The target is a cysteine hydrolase from an Anaerolineales bacterium.

Target sequence: MGQNKALLVLDTQVNMFDDEFHVYDGDRVLEVIGSLAKKARSSGSEVIYVRNNGGSGEPDEPGTPGWEIHSRIRPQEEDVIFDKSSPDAFEGTELQSYLDTQGVQQLIVVGMQTEMCVAKTCKKAVALGHKVTLVADGHTTFDWEEMTAVDAITQHNAELSKLADIKPATEVEF

Starting minibinder sequence: MAVELTPEQRAAVERVVDEYLRNGGTLKAVLRDIEEALAPFGLDIPEDRRFNLLRKLYRERKQ

Backbone model:
């Protein structure tokens, strides 16, 4: 029953949780993602991780500690990881082919950054014909001078509701 | 993409980072100040690369 849905975990990598460069409410978001991943696996649903590859010397350069997926949501052996170099998780990856092969029709989206990879990937997934649920409290970003993380999260939940289903984690089912 | 800085550009970034390490500040401020210090040199950083590139420059000086 839950096998036509997949949890899509975007860019939740160690570099986003440094003491100096940490996402807003990061510990809570890790707890939400971990809980949903367990729920998805228990229902036989796919858990798909997407990991961003930074360039040489960047905080998310492949092979560095900052590039690794955060240990609190560590992929299990049966989970799949796609590496990307673009905000759009479909760009230059085998994600679409994988979803087709596994018969995944609906994506449950969590991760970071709200206004970048999360928003762009949600929009692309809908454009490609997938049903998308964005977990309202399962994504985050950094505070910036122009816009706080709270405002960015609120604004994108409102804007993305035009094309995706926006649900709190407690209402998500697999 | 790697950004290769001239010695003059690197010195400008280092002055900003050194001031931040001495006096404190916010993440937003130090990254903004690095970008502003590079602007006179005409170095154009793409929007979707700004965060990674500015963090790289900060880290290079801090270590």
């Amino acid at each position: 029953m839950g096998q036509n849905k997949a949890l899509l975990v975007l860019d939740t990598q160690v570099n986003m949780f440094d003491d100096e460069f940490h996402v807003y409410d990061g510990d809570r978001v890790l707890e939400v993602i971990g809980s949903l991943a367990k729920k998805a696996r228990s229902s036989g649903s796919e858990v798909i991780y997407v990991r961003n590859n930074g360039g040489s010397g960047e905080p998310d350069e492949p092979g560095t500690p900052g590039w690794e997926i955060h240990s609190r949501i560590r992929p299990q052996e049966e989970d799949v990881i796609f590496d990307k170099s673009s905000p759009d998780a479909f760009e230059g990856t085998e994600l679409q082919s994988y979803l087709d092969t596994q018969g995944v029709q609906q994506l449950i989206v969590v991760g970071m950054q709200t206004e970048m990879c999360v928003a762009k990937t949600c929009k692309k997934a809908v454009a490609l014909g997938h049903k998308v649920t964005l977990v309202a409290d399962g994504h985050t970003t950094f505070d910036w001078e122009e816009m706080t993380a709270v405002d960015a999260i609120t604004q994108h939940n409102a804007e993305l509701s035009k094309l995706a289903d926006i649900k709190p984690a407690t209402e998500v089912e697999f | 993409m790697a950004v290769e800085l001239t010695p003059e550009q690197r010195a400008a970034v280092e002055r900003v980072v050194d001031e931040y390490l001495r006096n404190g500040g916010t993440l937003k401020a130090v990254l903004r100040d690095i970008e502003e210090a590079l602007a006179p040199f005409g170095l154009d950083i793409p929007e979707d690369r700004r965060f990674n590139l500015l963090r790289k420059l900060y880290r290079e000086r801090k270590q």

All structures and binding changes described here are computed predictions, and none has been measured.

## Variant 1: Lys62Ser

If Lys62Ser goes ahead, the baseline (for now the starting design) is predicted to be matched as a binder. Near the binder's C-terminus, Lys62 forms a salt bridge with target Glu20, whereas serine makes no lasting contact. That bridge appears dispensable, but the baseline keeps its lysine.

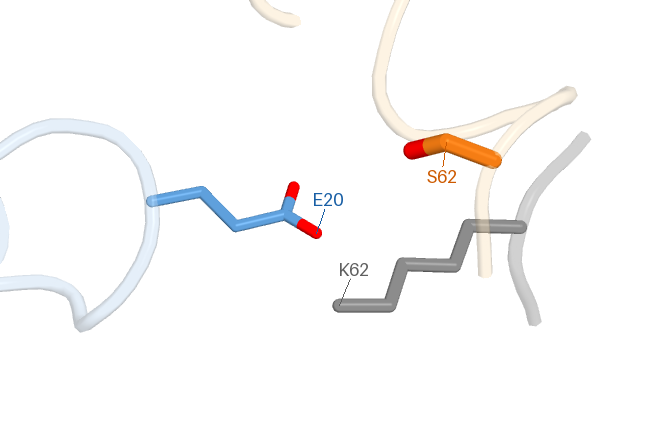
Lys62Ser beside target Glu20, with the old side chain gray, the new one orange and target residues blue. Only one of the repeated predictions is pictured each time, with dashes for its possible hydrogen bonds; some don't hold up in repeat predictions, and the text doesn't count them.

## Variant 2: Arg49Tyr

Following Arg49Tyr, the complex is predicted to be much less stable. Arg49, in the binder loop before helix 3, pairs with target Glu58. Tyrosine cannot supply that positive charge, which may be the problem, although the variant's placement is too uncertain to read contacts from.

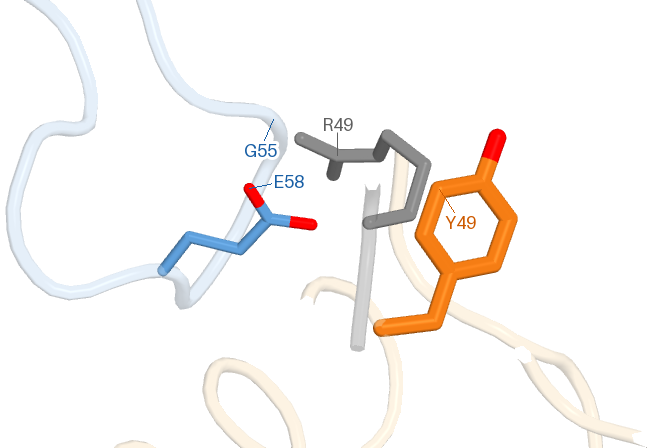
Arg49Tyr laid onto the earlier design's pose, with target Gly55 and Glu58.

## Variant 3: Arg49Lys

Our model suggests that Arg49Lys has little effect on recognition of the target. Lysine trades the salt bridge to target Glu58 for a hydrogen bond to the target's Ser85 backbone, and binder Arg55 loses its bond to the target's Asn15 backbone. A flexible, positive side chain may therefore matter more here than the particular partner. Arg49 stays.

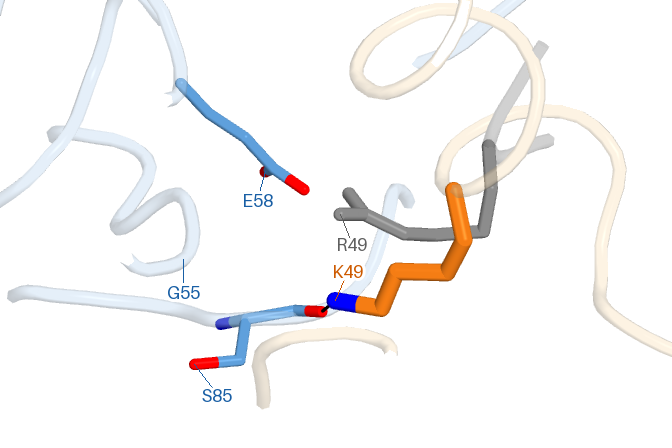
Arg49Lys with target Gly55, Glu58 and Ser85.

## Variant 4: Phe51Pro

Against the target, Phe51Pro is predicted to perform on par with the baseline. Phe51, early in helix 3, rests against target Phe142 and Trp144, while proline touches Met116 and Trp144. Binder Arg50 and Asn52 pick up packing against target Trp144 and Pro59, respectively, perhaps compensating for the lost ring and for binder Tyr58 leaving target Phe21. Phe51 is retained.

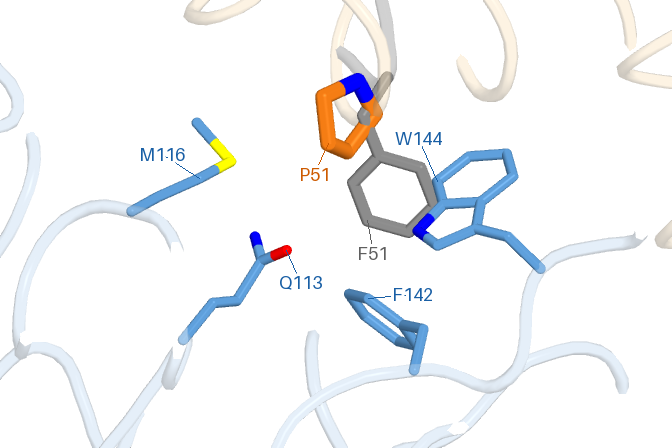
Phe51Pro with target Gln113, Met116, Phe142 and Trp144.

## Variant 5: Leu27Ala

With Leu27Ala, the baseline is predicted to be outperformed by a wide margin. Both residues contact target Phe21 from helix 2. With alanine, however, binder Val30 also reaches Phe21, and binder Lys28 gains packing against target Phe142 and a salt bridge to Asp143, while binder Lys62 loses its packing against target Glu20. The smaller side chain probably lets the helix settle closer. This variant becomes the baseline.

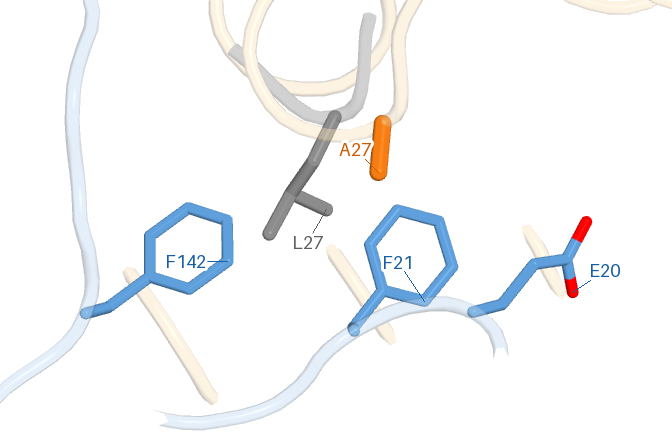
Leu27Ala with target Glu20, Phe21 and Phe142.

## Variant 6: Asn52Val

Following Asn52Val, the modelled complex is far less stable. The binder's Asn52, in helix 3, hydrogen bonds to target Glu58 and Asp60. Valine has no polar group to offer them and lies against target Pro59 instead. Binder Arg49 gains a salt bridge to Asp60, but binder Lys28 and Leu31 lose target Phe142. This acidic loop seems to favor a hydrogen bond donor.

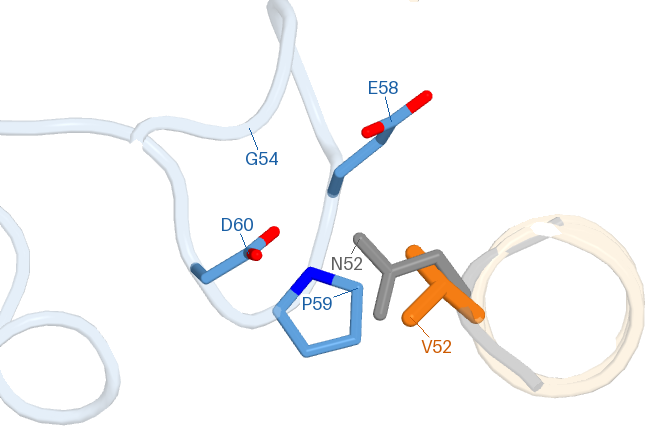
Asn52Val with target Gly54, Glu58, Pro59 and Asp60.

## Variant 7: Lys28Asp

Our model suggests that Lys28Asp hinders recognition. Lys28, in helix 2, lies along the target loop from Phe142 to Glu145 and pairs with Asp143. Aspartate only grazes Asp143 and Trp144, and binder Arg50 loses its salt bridge to target Glu146. Repulsion from this acidic stretch is a likely cause.

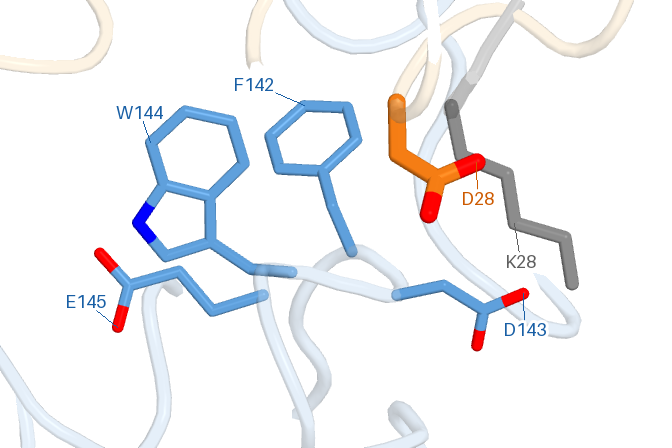
Lys28Asp with target Phe142, Asp143, Trp144 and Glu145.

## Variant 8: Lys28Ser

Against the target, Lys28Ser is predicted to perform better than the baseline. Serine gives up the salt bridge to target Asp143, but still fits against Phe142, Trp144 and Glu145 and adds a hydrogen bond to Glu145. Binder Ala27 now reaches Phe142 too. A small, neutral hydroxyl apparently suits this spot better than either charge. The new baseline carries Leu27Ala+Lys28Ser.

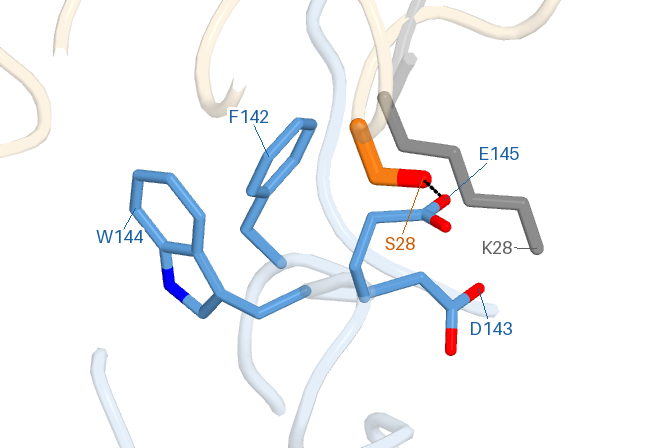
Lys28Ser with target Phe142, Asp143, Trp144 and Glu145.

## Variant 9: Ser28Val

If Ser28Val goes ahead, the baseline is expected to remain much the better binder. Valine keeps only the contact with target Trp144 and cannot hydrogen bond to Glu145. Binder Ala27 and Leu31 also lose target Phe142. Both the missing hydroxyl and valine's branching close to the backbone could contribute.

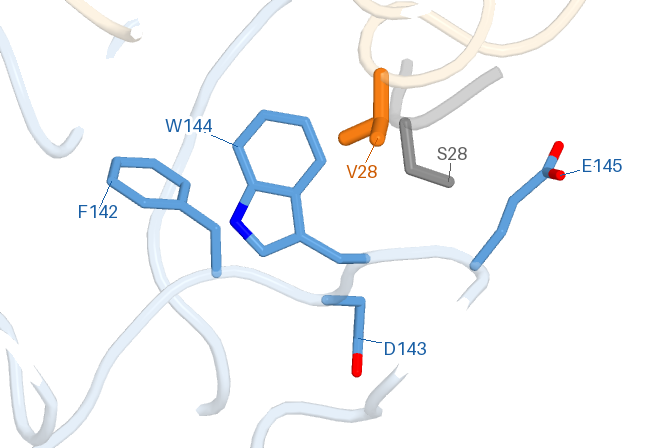
Ser28Val with target Phe142, Asp143, Trp144 and Glu145.

## Variant 10: Thr26Arg

Following Thr26Arg, the complex is predicted to be about equally stable. Thr26, in the loop before helix 2, hydrogen bonds to target Glu145, and arginine makes a salt bridge there instead. Binder Ala29 gains contact with Glu145 while binder Ala27 loses target Phe142. Either polar partner seems adequate, and Thr26 stays.

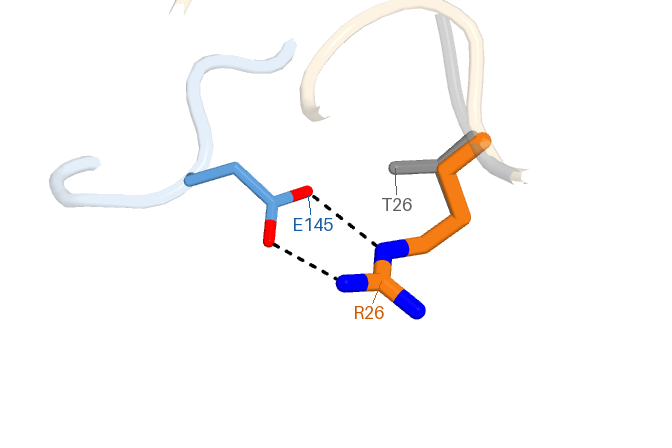
Thr26Arg with target Glu145.

## Variant 11: Tyr20Asn

Our model suggests that Tyr20Asn severely hinders recognition. Binder Tyr20, in helix 1, only brushes target Glu20, and asparagine makes no consistent contact. That small loss hardly explains the result. Binder Ala27 and Ser28 both lose target Phe142, so the tyrosine may help hold helix 2 in position.

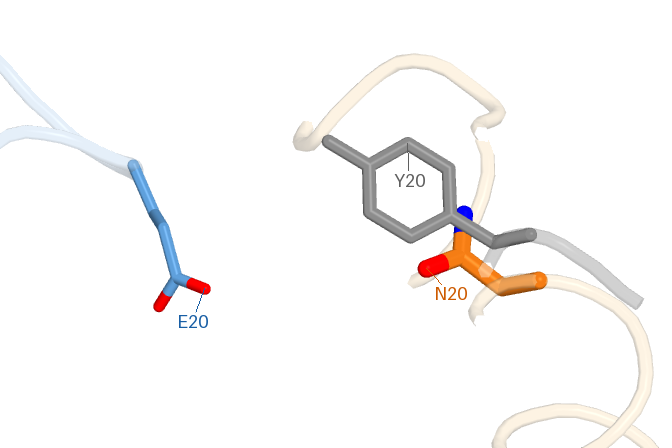
Tyr20Asn with target Glu20.

## Variant 12: Arg55Phe

Against the target, Arg55Phe is predicted to perform far worse than the baseline. From helix 3, Arg55 hydrogen bonds to the side chain and backbone of target Asn15 while lying against Phe21 and Pro59. Phenylalanine keeps that packing and touches target Asp18, but cannot make the bonds, which probably anchor the helix. Binder Ala27 and Ser28 again lose target Phe142.

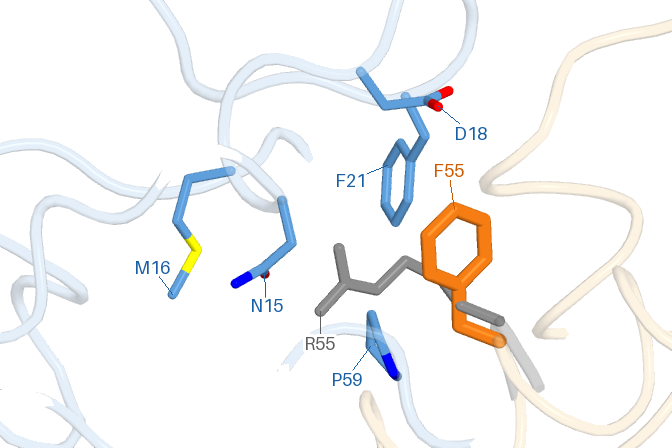
Arg55Phe with target Asn15, Met16, Asp18, Phe21 and Pro59.

## Variant 13: Arg59Phe

With Arg59Phe, the baseline is expected to be matched as a binder. Binder Arg59, late in helix 3, makes only glancing contact with target Pro59, while phenylalanine reaches target Phe21. The added aromatic contact brings no clear predicted gain, so the arginine stays.

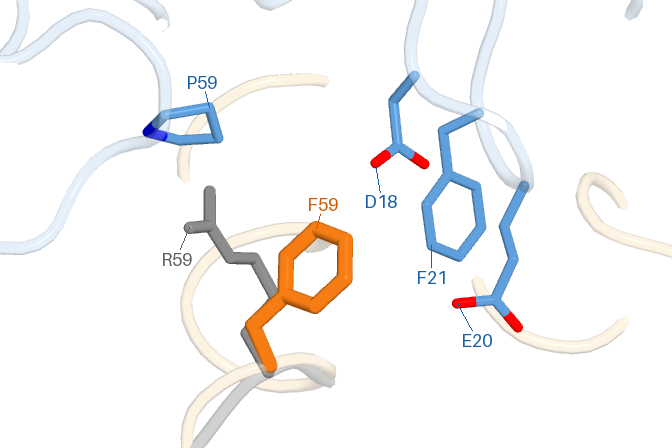
Arg59Phe with target Asp18, Glu20, Phe21 and Pro59.

## Variant 14: Arg50Asn

Following Arg50Asn, the computed complex is much less stable. Arg50, at the start of helix 3, lies against target Trp144 and forms a salt bridge with Glu146. Asparagine, apparently too short and lacking the charge, holds neither. Binder Ala27 and Ser28 also slip off target Phe142.

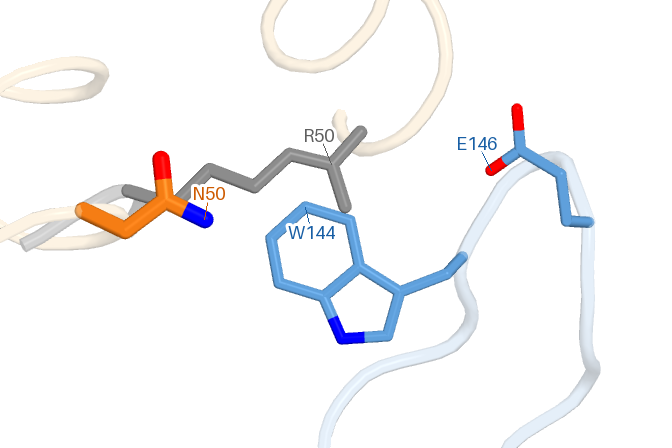
Arg50Asn with target Trp144 and Glu146.

## Variant 15: Arg55Met

Our model suggests that Arg55Met hinders recognition. Like phenylalanine, methionine keeps the packing against target Phe21 and Pro59 but loses the hydrogen bonds to Asn15. Binder Phe51 and Asn52 gain contact with target Pro59, while binder Ser28 shifts from target Phe142 and Trp144 to Phe21. Methionine's flexibility may explain the smaller penalty, but hydrophobic contact alone does not seem to replace arginine.

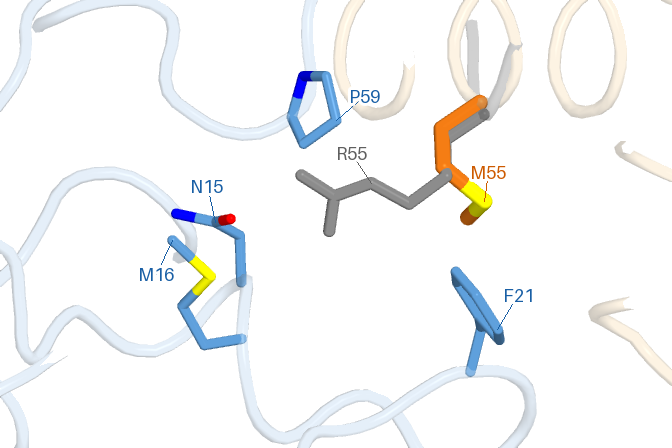
Arg55Met with target Asn15, Met16, Phe21 and Pro59.

## Variant 16: Phe51Met

Against the target, Phe51Met is predicted to perform far worse than the baseline. By now binder Phe51 nestles among target Met16, Phe21, Phe142 and Trp144. Methionine reaches only Phe142 and Trp144, and binder Ala27, Ser28 and Leu31 all lose Phe142. Proline was tolerated here in the starting design, so the ring may matter mainly in the current fit, where it spans more of this hydrophobic patch.

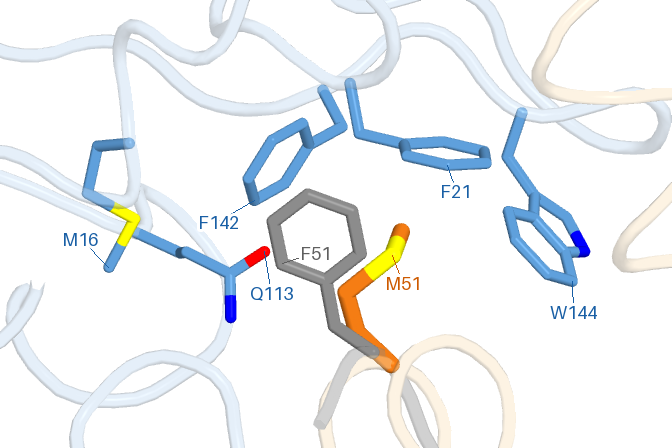
Phe51Met with target Met16, Phe21, Gln113, Phe142 and Trp144.

## Variant 17: Asp48Pro

If Asp48Pro goes ahead, the baseline is predicted to remain by far the better binder. Asp48, in the loop before helix 3, sits against target Pro87. The variant cannot be placed reliably on the target, so its contacts offer no explanation. Proline may force the loop into an unsuitable shape.

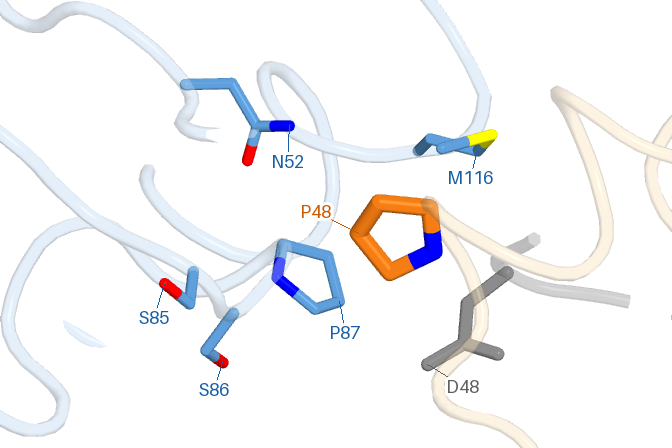
Asp48Pro with target Asn52, Ser85, Ser86, Pro87 and Met116.

## Variant 18: Arg59Leu

Following Arg59Leu, the complex is predicted to be far less stable. Leucine skims target Pro59 just as arginine does, yet binder Ala27, Ser28 and Leu31 lose target Phe142. The local contacts do not explain this, and since phenylalanine was tolerated, neither does loss of charge alone.

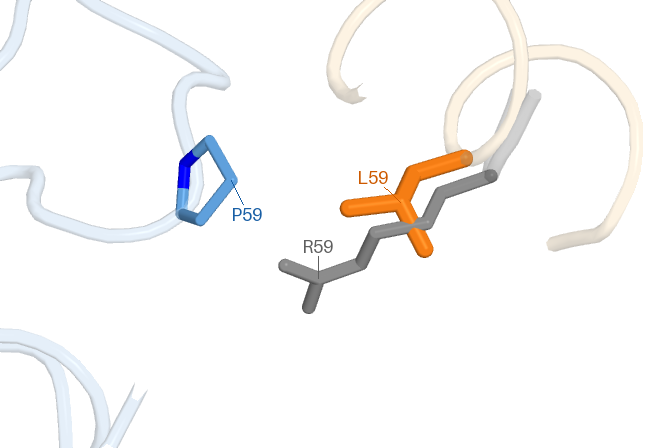
Arg59Leu with target Pro59.

## Variant 19: Glu47Gln

Our model suggests that Glu47Gln leaves recognition essentially unchanged. In this binder loop position, both glutamate and glutamine make only light contact with target Met116, so the charge seems unimportant. The baseline keeps Glu47.

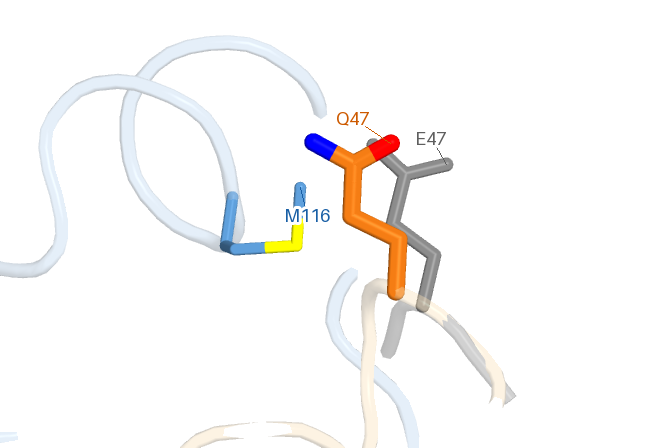
Glu47Gln with target Met116.

## What the target favors

The best design overall is Leu27Ala+Lys28Ser, which has a confidently modelled interface and is predicted to bind far better than the starting design.

Final sequence: MAVELTPEQRAAVERVVDEYLRNGGTASAVLRDIEEALAPFGLDIPEDRRFNLLRKLYRERKQ

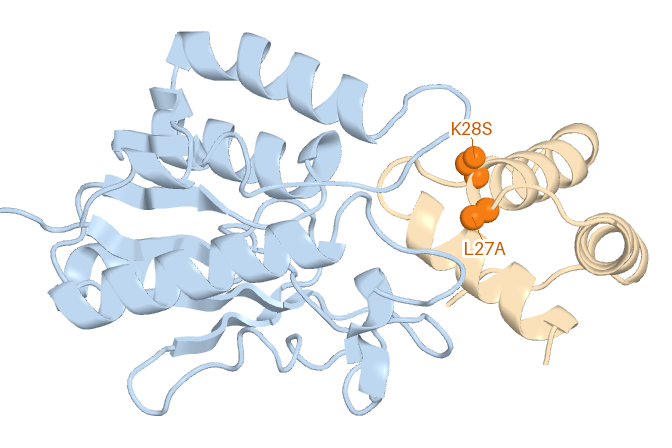
The final complex, with the target pale blue, the binder pale orange and the side chains changed from the start as orange spheres.

The predictions favor a close fit to the target's aromatic Phe21, Phe142 and Trp144. On the binder, that means a small side chain at 27 (alanine) and a small hydrogen bond donor at 28 (serine), with Val30, Leu31, Phe51 and Leu54 supplying hydrophobic contact. Many of the variants that fare worse lose contact between helix 2 and target Phe142, though so does the neutral Thr26Arg, at Ala27.

Around that patch, the predictions favor polar partners for a largely acidic surface. Binder Arg50 serves target Trp144 and Glu146, binder Asn52 donates hydrogen bonds to target Glu58 and Asp60, and binder Arg55 holds target Asn15. Position 49 accepts arginine or lysine, while 26, 47 and 62 tolerate the polar swaps tried.

The binder changes to avoid are aspartate or valine at 28, hydrophobic replacements at 52 and 55, asparagine at 50, methionine at 51, tyrosine at 49 and proline at 48. The predictions also favor keeping Tyr20 and avoiding leucine at 59, even though both positions make little contact with the target.